Changing a nanobody's loops against a helix-turn-helix protein

The target, a helix-turn-helix domain-containing protein from Pseudomonas aeruginosa: GADPGRPAVARLQALLAERLAEPPDLDEMAEQVGLSKYHLLRAFKKATGLSPRQWSMQLRTRRALGLLRRGLAVGEVAHALGFADQSHLTRYFTSAYGISPGRYQRAVRG

The starting nanobody: QVQLVESGGGLVQAGDSLRLACAASGITLSNYAVGWFRQAPGKEREYIARINRSGSSTYYADSVKGRYTISRDNAKNTAYLQMNSLKPEDTANYYCAAIRFDGGDDSEENYDYWGQGTQVTVSS

Predicted structure:
Amino acid sequence: GADPGRPAVARLQALLAERLAEPPDLDEMAEQVGLSKYHLLRAFKKATGLSPRQWSMQLRTRRALGLLRRGLAVGEVAHALGFADQSHLTRYFTSAYGISPGRYQRAVRG
Amino acid sequence: QVQLVESGGGLVQAGDSLRLACAASGITLSNYAVGWFRQAPGKEREYIARINRSGSSTYYADSVKGRYTISRDNAKNTAYLQMNSLKPEDTANYYCAAIRFDGGDDSEENYDYWGQGTQVTVSS
């Protein structure tokens, strides 16, 4: 294609998803795709509407839904997804979905 | 329980130097990038410096570039801000903050943990 940033963004998305619990920093991302940090951020925002951080956090909160449905305790979910602690997960999850992880889990498990 | 505790602030004269420390407990700081912010009375909080997880990459705001040096000692779970050639306009409450995912977003709301702040006052 005519947009060389799209293959780089796809590669970054794969990297971020693979390393969700231990994400790369911006320097590592730039090295992986051969772009300057400025070009990487611009390309990623153009393609996704989000910064790499925002994109990763949204992916983490989406994956938290599945883990909570499977019955993992909120603290276990936070650890598995690389949140600093349960409060960190709760802040992002509640901001994304309007309900705490614990209330969500009780609602979906009965 | 996670804590970031700043130290090294105080009252100094213009031209002096100070070294601030940000000691972490409850987390392994080597997994975090560290930022320094400051807020002078009546002003917006200013993002002034950042160091990535390994210490290989740094950022400085133009207002402090060339005078301040951010560093880290991961073995001591501590980050530092060396402040040289201090001016009265550097008077502010200084905060350290830690962020696990350094994705290039400098917004203060993205930082995971914050210190309580240490006051630096520079008199003429």

The site is largely helical. The nanobody's CDR2 loop meets target Pro23, Asp27 and Lys37, while CDR3 stretches from a hydrophobic pocket around target Leu16 and Met29, past Arg53, to His88. Numbering is sequential along each chain, with no antibody scheme.

All structures and binding changes here are computed, not measured. Each round changes the parent, the best nanobody so far, and is compared with it.

Round 1. What does S57W/Y113P do across CDR2 and CDR3? Prediction: Binding weakens. Binder Ser57 hydrogen-bonds to target Asp27 and Lys37, and binder Tyr113 to target Asp85. The replacements probably cannot reproduce these bonds, but the variant has no reliable placement to inspect.

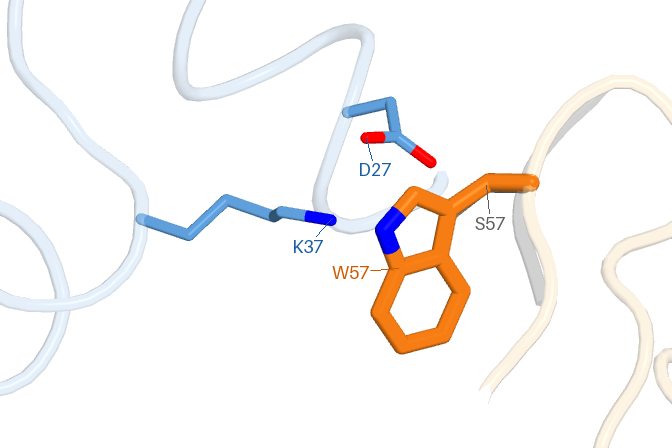
S57W overlaid on the parent's pose near Asp27 and Lys37, with the old side chain gray, the new one orange and target residues blue. Here and below, any dashes link polar atoms that lie close in one sampled model; only those that persist from model to model count as bonds in the text.

Round 2. How does D102T/Y113P fare in CDR3? Prediction: The pair destabilizes the complex, leaving its arrangement uncertain. In the parent, binder Asp102 bonds backbone to backbone with target Leu26. Proline at 113 is a suspect shared with round 1, though it is never tried alone.

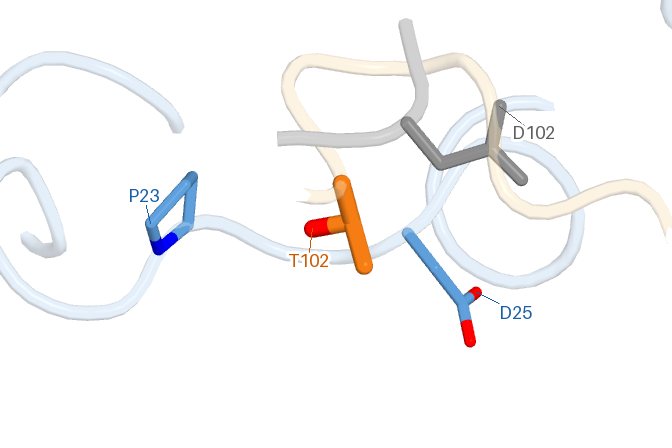
D102T near target Pro23 and Asp25.

Round 3. What follows from R100P in CDR3? Prediction: Binding weakens, and the model cannot place the nanobody with confidence. Binder Arg100 only grazes target Ala21, Glu22 and Gly82, so proline's backbone constraints may matter more than any lost contact.

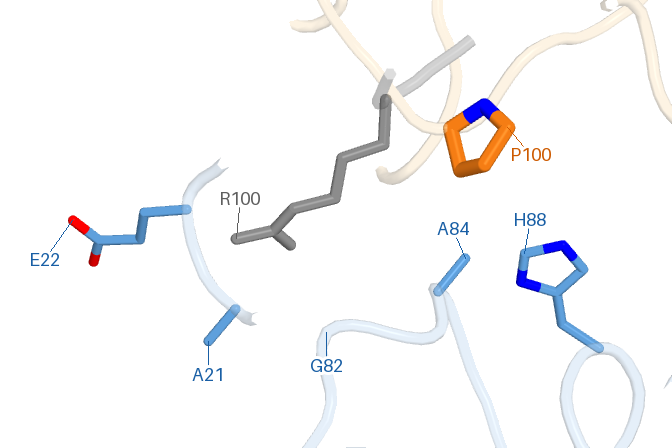
R100P near target Ala21, Glu22 and Gly82.

Round 4. What happens with S57I in CDR2? Prediction: The complex is destabilized, with no dependable pose. Isoleucine lacks the hydroxyl that bonds to target Asp27 and Lys37, suggesting that this charged patch prefers a polar partner.

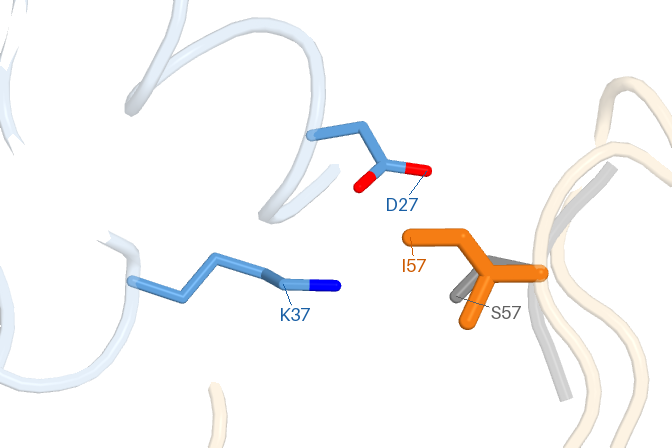
S57I beside target Asp27 and Lys37.

Round 5. How does D105S affect CDR3? Prediction: It weakens binding and leaves the docking unresolved. Binder Asp105 has only glancing contact with target Ser51 and Arg53, which explains little, although its negative charge may help attract the arginine.

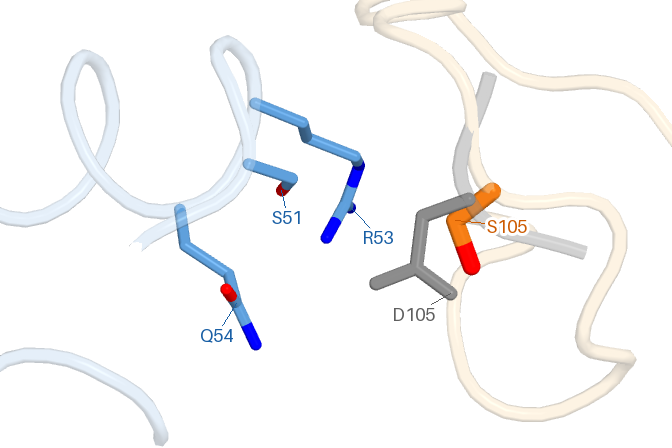
D105S near target Ser51, Arg53 and Gln54.

Round 6. What does D112Q do late in CDR3? Prediction: This destabilizes the complex, and no trustworthy pose emerges. Binder Asp112 hydrogen-bonds to target His88; the longer, neutral glutamine may be a poorer fit there.

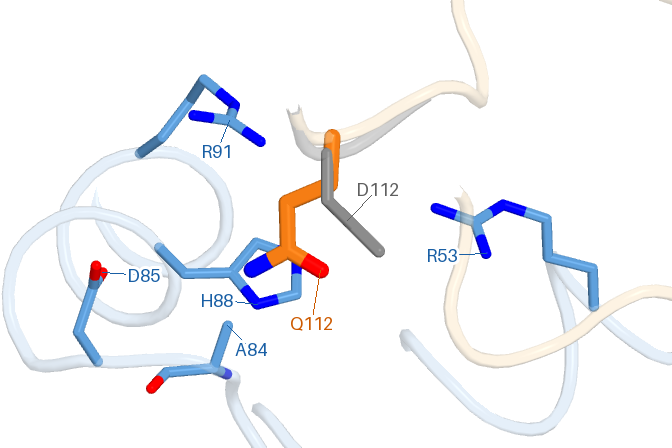
D112Q overlaid on the parent's pose near target Arg53, His88 and Arg91.

Round 7. And Y113F, which removes a hydroxyl next door? Prediction: Binding strengthens. Binder Phe113 gives up the bond to target Asp85 but rests against His88 as well as Ala84. Binder Asp112 gains a salt bridge to target Arg53 and a backbone bond to Arg91, while binder Asn110 adds a bond to that Arg53. The ring may let the loop seat more closely. This variant becomes the parent.

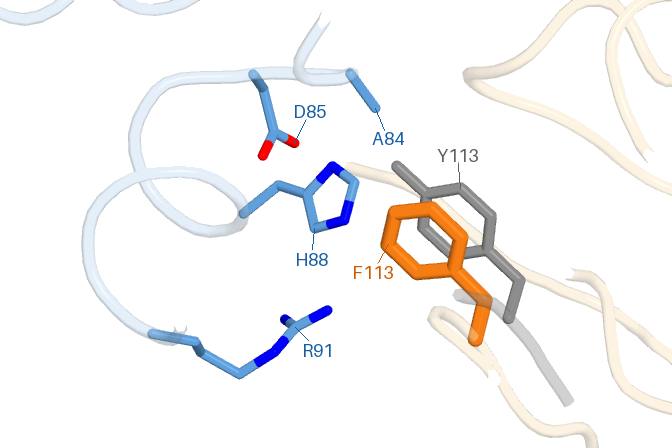
Y113F near target Ala84, Asp85 and His88.

Round 8. What comes of I99L/R100T in CDR3? Prediction: The pair greatly stabilizes the complex. Binder Leu99 lies against target Arg53, as isoleucine did, while binder Thr100 trades arginine's bond to the target Ala21 backbone for contact with Met57. Binder Asp112 loses its salt bridge, but CDR2 gains bonds to target Pro24 and Asp25. Neither change can be credited alone, and both are carried forward.

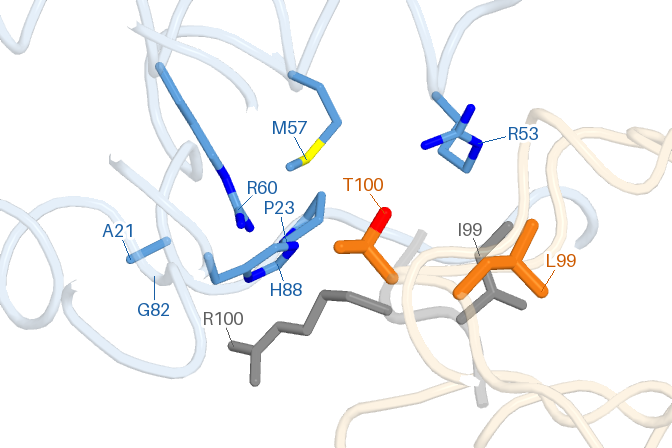
I99L/R100T near target Ala21, Arg53 and Met57.

Round 9. How does CDR3 respond to N110Y? Prediction: Binding weakens. Binder Tyr110 keeps the backbone bond to target Arg53 and a bond to Gln54, but loses asparagine's side-chain hold on the arginine. A bulky ring seems ill suited to this polar spot.

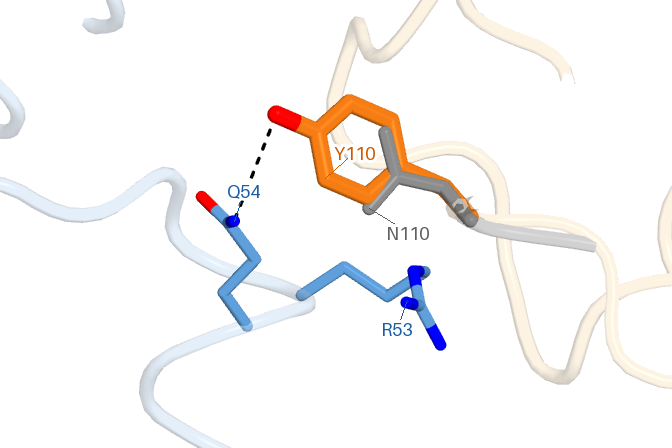
N110Y beside target Arg53 and Gln54.

Round 10. What about G103M/N110Y? Prediction: Together they destabilize the complex. Binder Met103 reaches target Leu16, Pro23, Pro52 and Arg53, making much more contact than glycine. However, binder Tyr110 has no lasting contact, and CDR2 loses bonds to target Asp25 and Lys37.

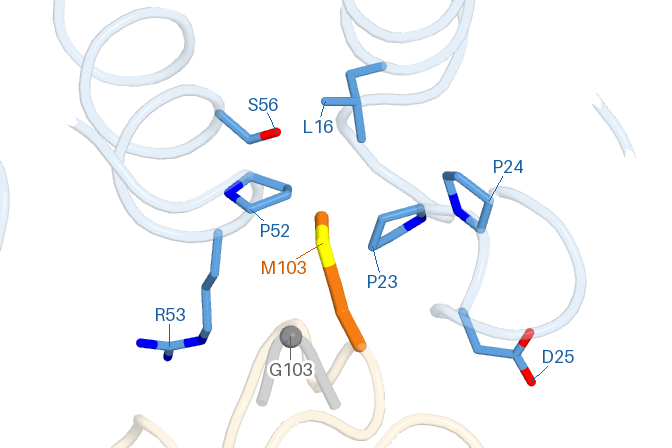
G103M near target Leu16, Pro23, Pro52 and Arg53.

Round 11. What does D112E, one methylene longer, do? Prediction: Binding weakens sharply. Binder Glu112 keeps aspartate's contacts with target His88, Arg91 and Tyr92 and adds a salt bridge to Arg53. Elsewhere, binder Thr100 leaves target Met57 and CDR2's bonds rearrange. The extra length may displace the loop, but the contacts hardly explain so large a loss.

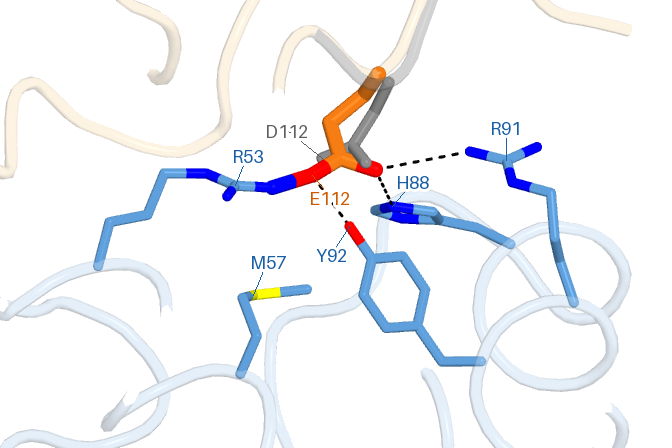
D112E among target Arg53, His88, Arg91 and Tyr92.

Round 12. How does G103F fare in CDR3? Prediction: It destabilizes the complex. Binder Phe103 enters the target pocket of Leu16, Met29, Pro52 and Ser56, while binder Leu99 loses target Arg53 and CDR2 loses bonds. Binder Phe101 already uses this pocket, so the rings may compete.

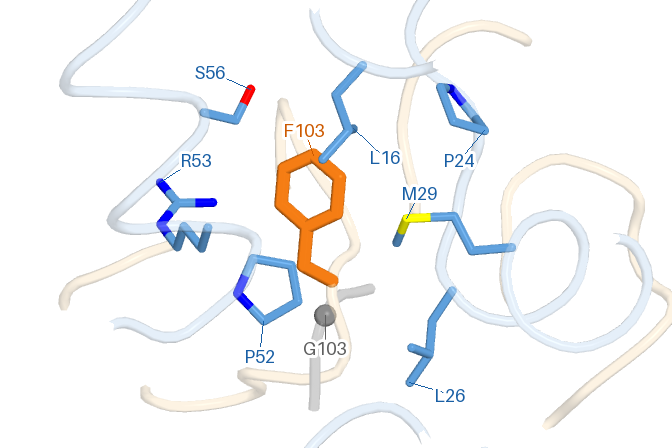
G103F near target Leu16, Met29, Pro52 and Ser56.

Round 13. What follows from D102T/D112R? Prediction: Binding becomes much weaker, with no credible pose. Binder Asp102 only brushes target Asp25 and Leu26, whereas binder Asp112 bonds to His88 and Tyr92. A positive charge near target Arg53 and Arg91 is a plausible cause, though not isolated here.

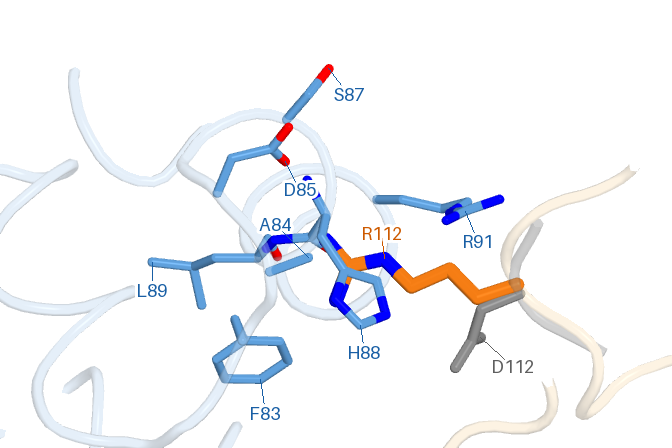
D112R overlaid on the parent's pose near target Asp85, His88 and Arg91.

Round 14. What is the effect of L99Q/G104E in CDR3? Prediction: The complex is destabilized. Binder Gln99 still touches target Arg53. Binder Glu104, replacing a glycine with little contact, forms a salt bridge to target Lys37 but approaches the like-charged Asp27. That repulsion, or binder Asp105 losing its bridge to target Arg53, may offset the gain.

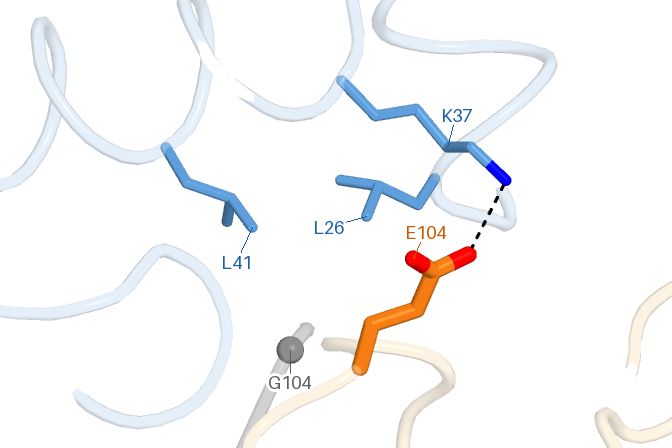
G104E near target Leu26, Lys37 and Leu41.

Round 15. How does S57E/N110E, adding an acid to both CDR2 and CDR3, fare? Prediction: The pair strengthens binding. Binder Glu57 turns serine's hydrogen bond with target Lys37 into a salt bridge, despite nearby Asp27. Binder Glu110 forms a salt bridge to target Arg53 and bonds to Ser51 and Gln54. Charge pairing probably outweighs the CDR2 bonds lost elsewhere, though each change's share is unknown. This is the new parent.

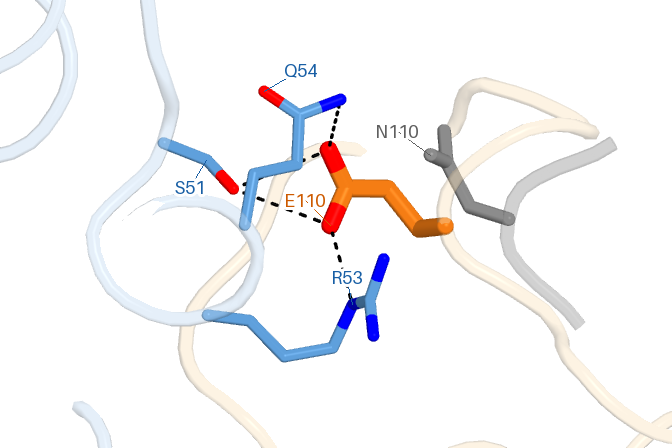
N110E beside target Ser51, Arg53 and Gln54.

Round 16. What does F101I/G103Q do in CDR3? Prediction: It strongly destabilizes the complex. Binder Ile101 keeps target Pro23 and Arg53 but loses the ring's contacts with Leu16, Met29 and Ser56. Binder Gln103 loses glycine's backbone bond to target Arg53. Either loss could contribute.

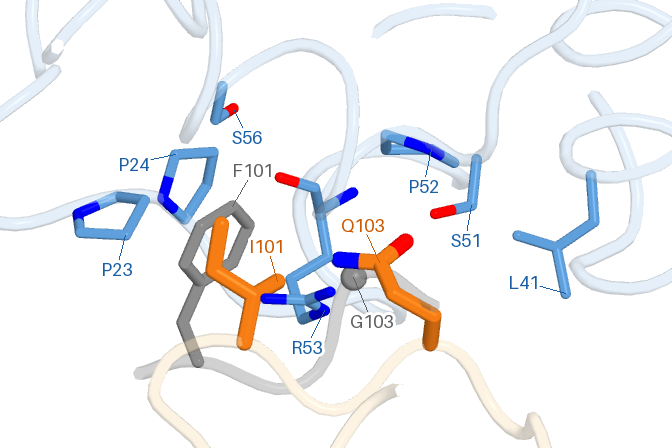
F101I/G103Q near target Pro23, Arg53 and Ser56.

Round 17. And T100R/G103M? Prediction: Binding weakens. The pose shifts, with binder Arg100 exchanging target Met57 for His88 and backbone bonds to Ala21 and Gly82. Binder Met103 takes up contact with target Leu16 as binder Phe101 loses it, again suggesting competition for the pocket.

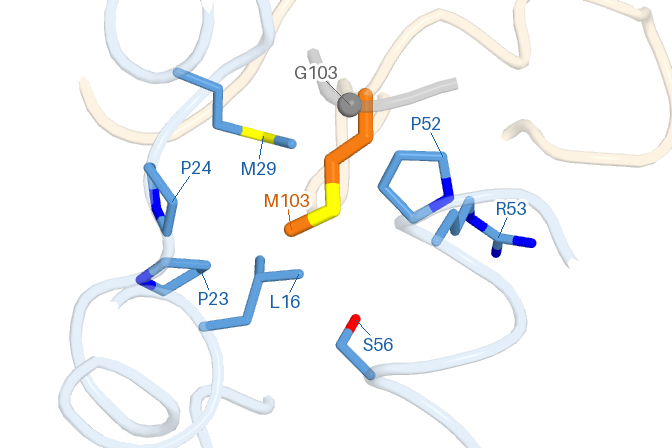
G103M near target Leu16, Met29, Pro52 and Arg53.

Round 18. What happens with E110Y? Prediction: The complex is greatly destabilized. Binder Tyr110 still contacts target Gln54, but glutamate's salt bridge to Arg53 and bond to Ser51 are gone. This single change suggests that an acid suits the spot far better than a ring.

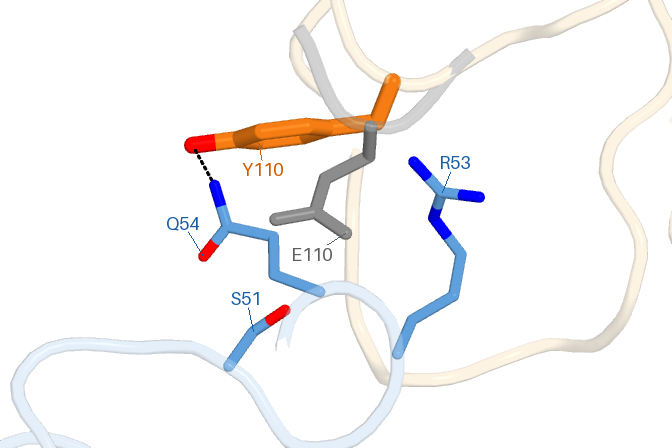
E110Y beside target Ser51, Arg53 and Gln54.

Round 19. What comes of E57S/G103M? Prediction: Binding is much weaker. Binder Ser57 makes no persistent contact, so the salt bridge to target Lys37 disappears. Binder Met103 reaches target Leu16 and Pro52 but loses glycine's backbone bond to Arg53, and the pose shifts. Both changes may share the cost.

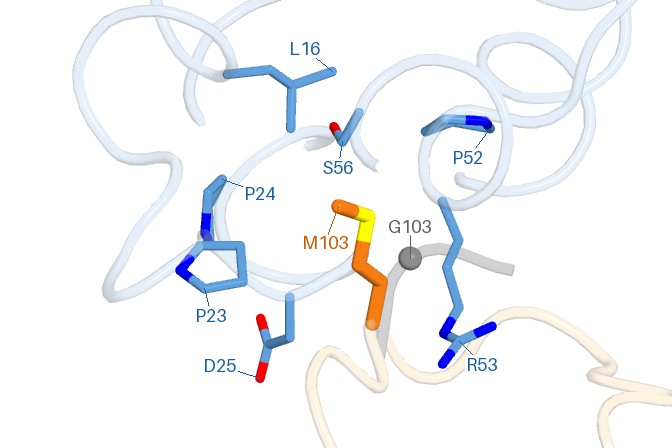
G103M near target Leu16, Pro52 and Arg53.

The best design is the one from round 15, carrying S57E/I99L/R100T/N110E/Y113F. Its interface is modelled with confidence, and it is predicted to bind much more strongly than the starting nanobody.

Its sequence: QVQLVESGGGLVQAGDSLRLACAASGITLSNYAVGWFRQAPGKEREYIARINRSGSETYYADSVKGRYTISRDNAKNTAYLQMNSLKPEDTANYYCAALTFDGGDDSEEEYDFWGQGTQVTVSS

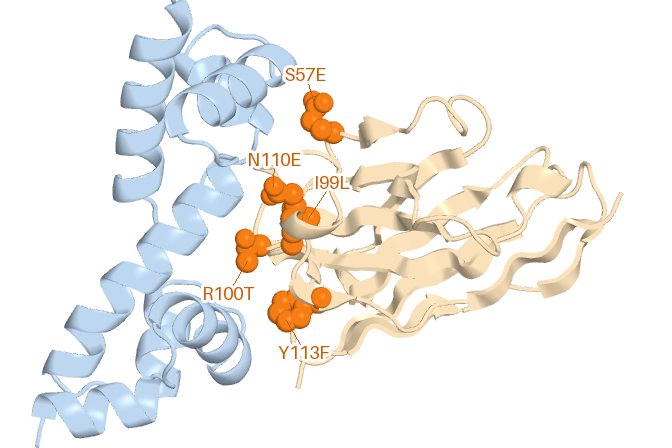
The whole final complex, with the target pale blue, the binder pale orange and side chains that differ from the start as orange spheres.

What does this target want? The predictions favor acids facing its positive charges: binder Glu57 at target Lys37, and binder Glu110 and Asp112 around target Arg53. Position 112 does best with the short aspartate, which also bonds to target His88 and Tyr92.

They also favor binder Phe101 in the pocket of target Leu16, Pro23 and Met29, with glycine kept at 103. Binder Leu99 against target Arg53, Thr100 against Met57, and Phe113 against Ala84 and His88 complete the preferred surface.

The predictions argue against hydrophobic bulk at binder position 57, proline at 100 and possibly 113, large side chains at 103, serine at 105, tyrosine at 110, and anything longer than aspartate at 112. A new contact is worth judging together with whatever it displaces.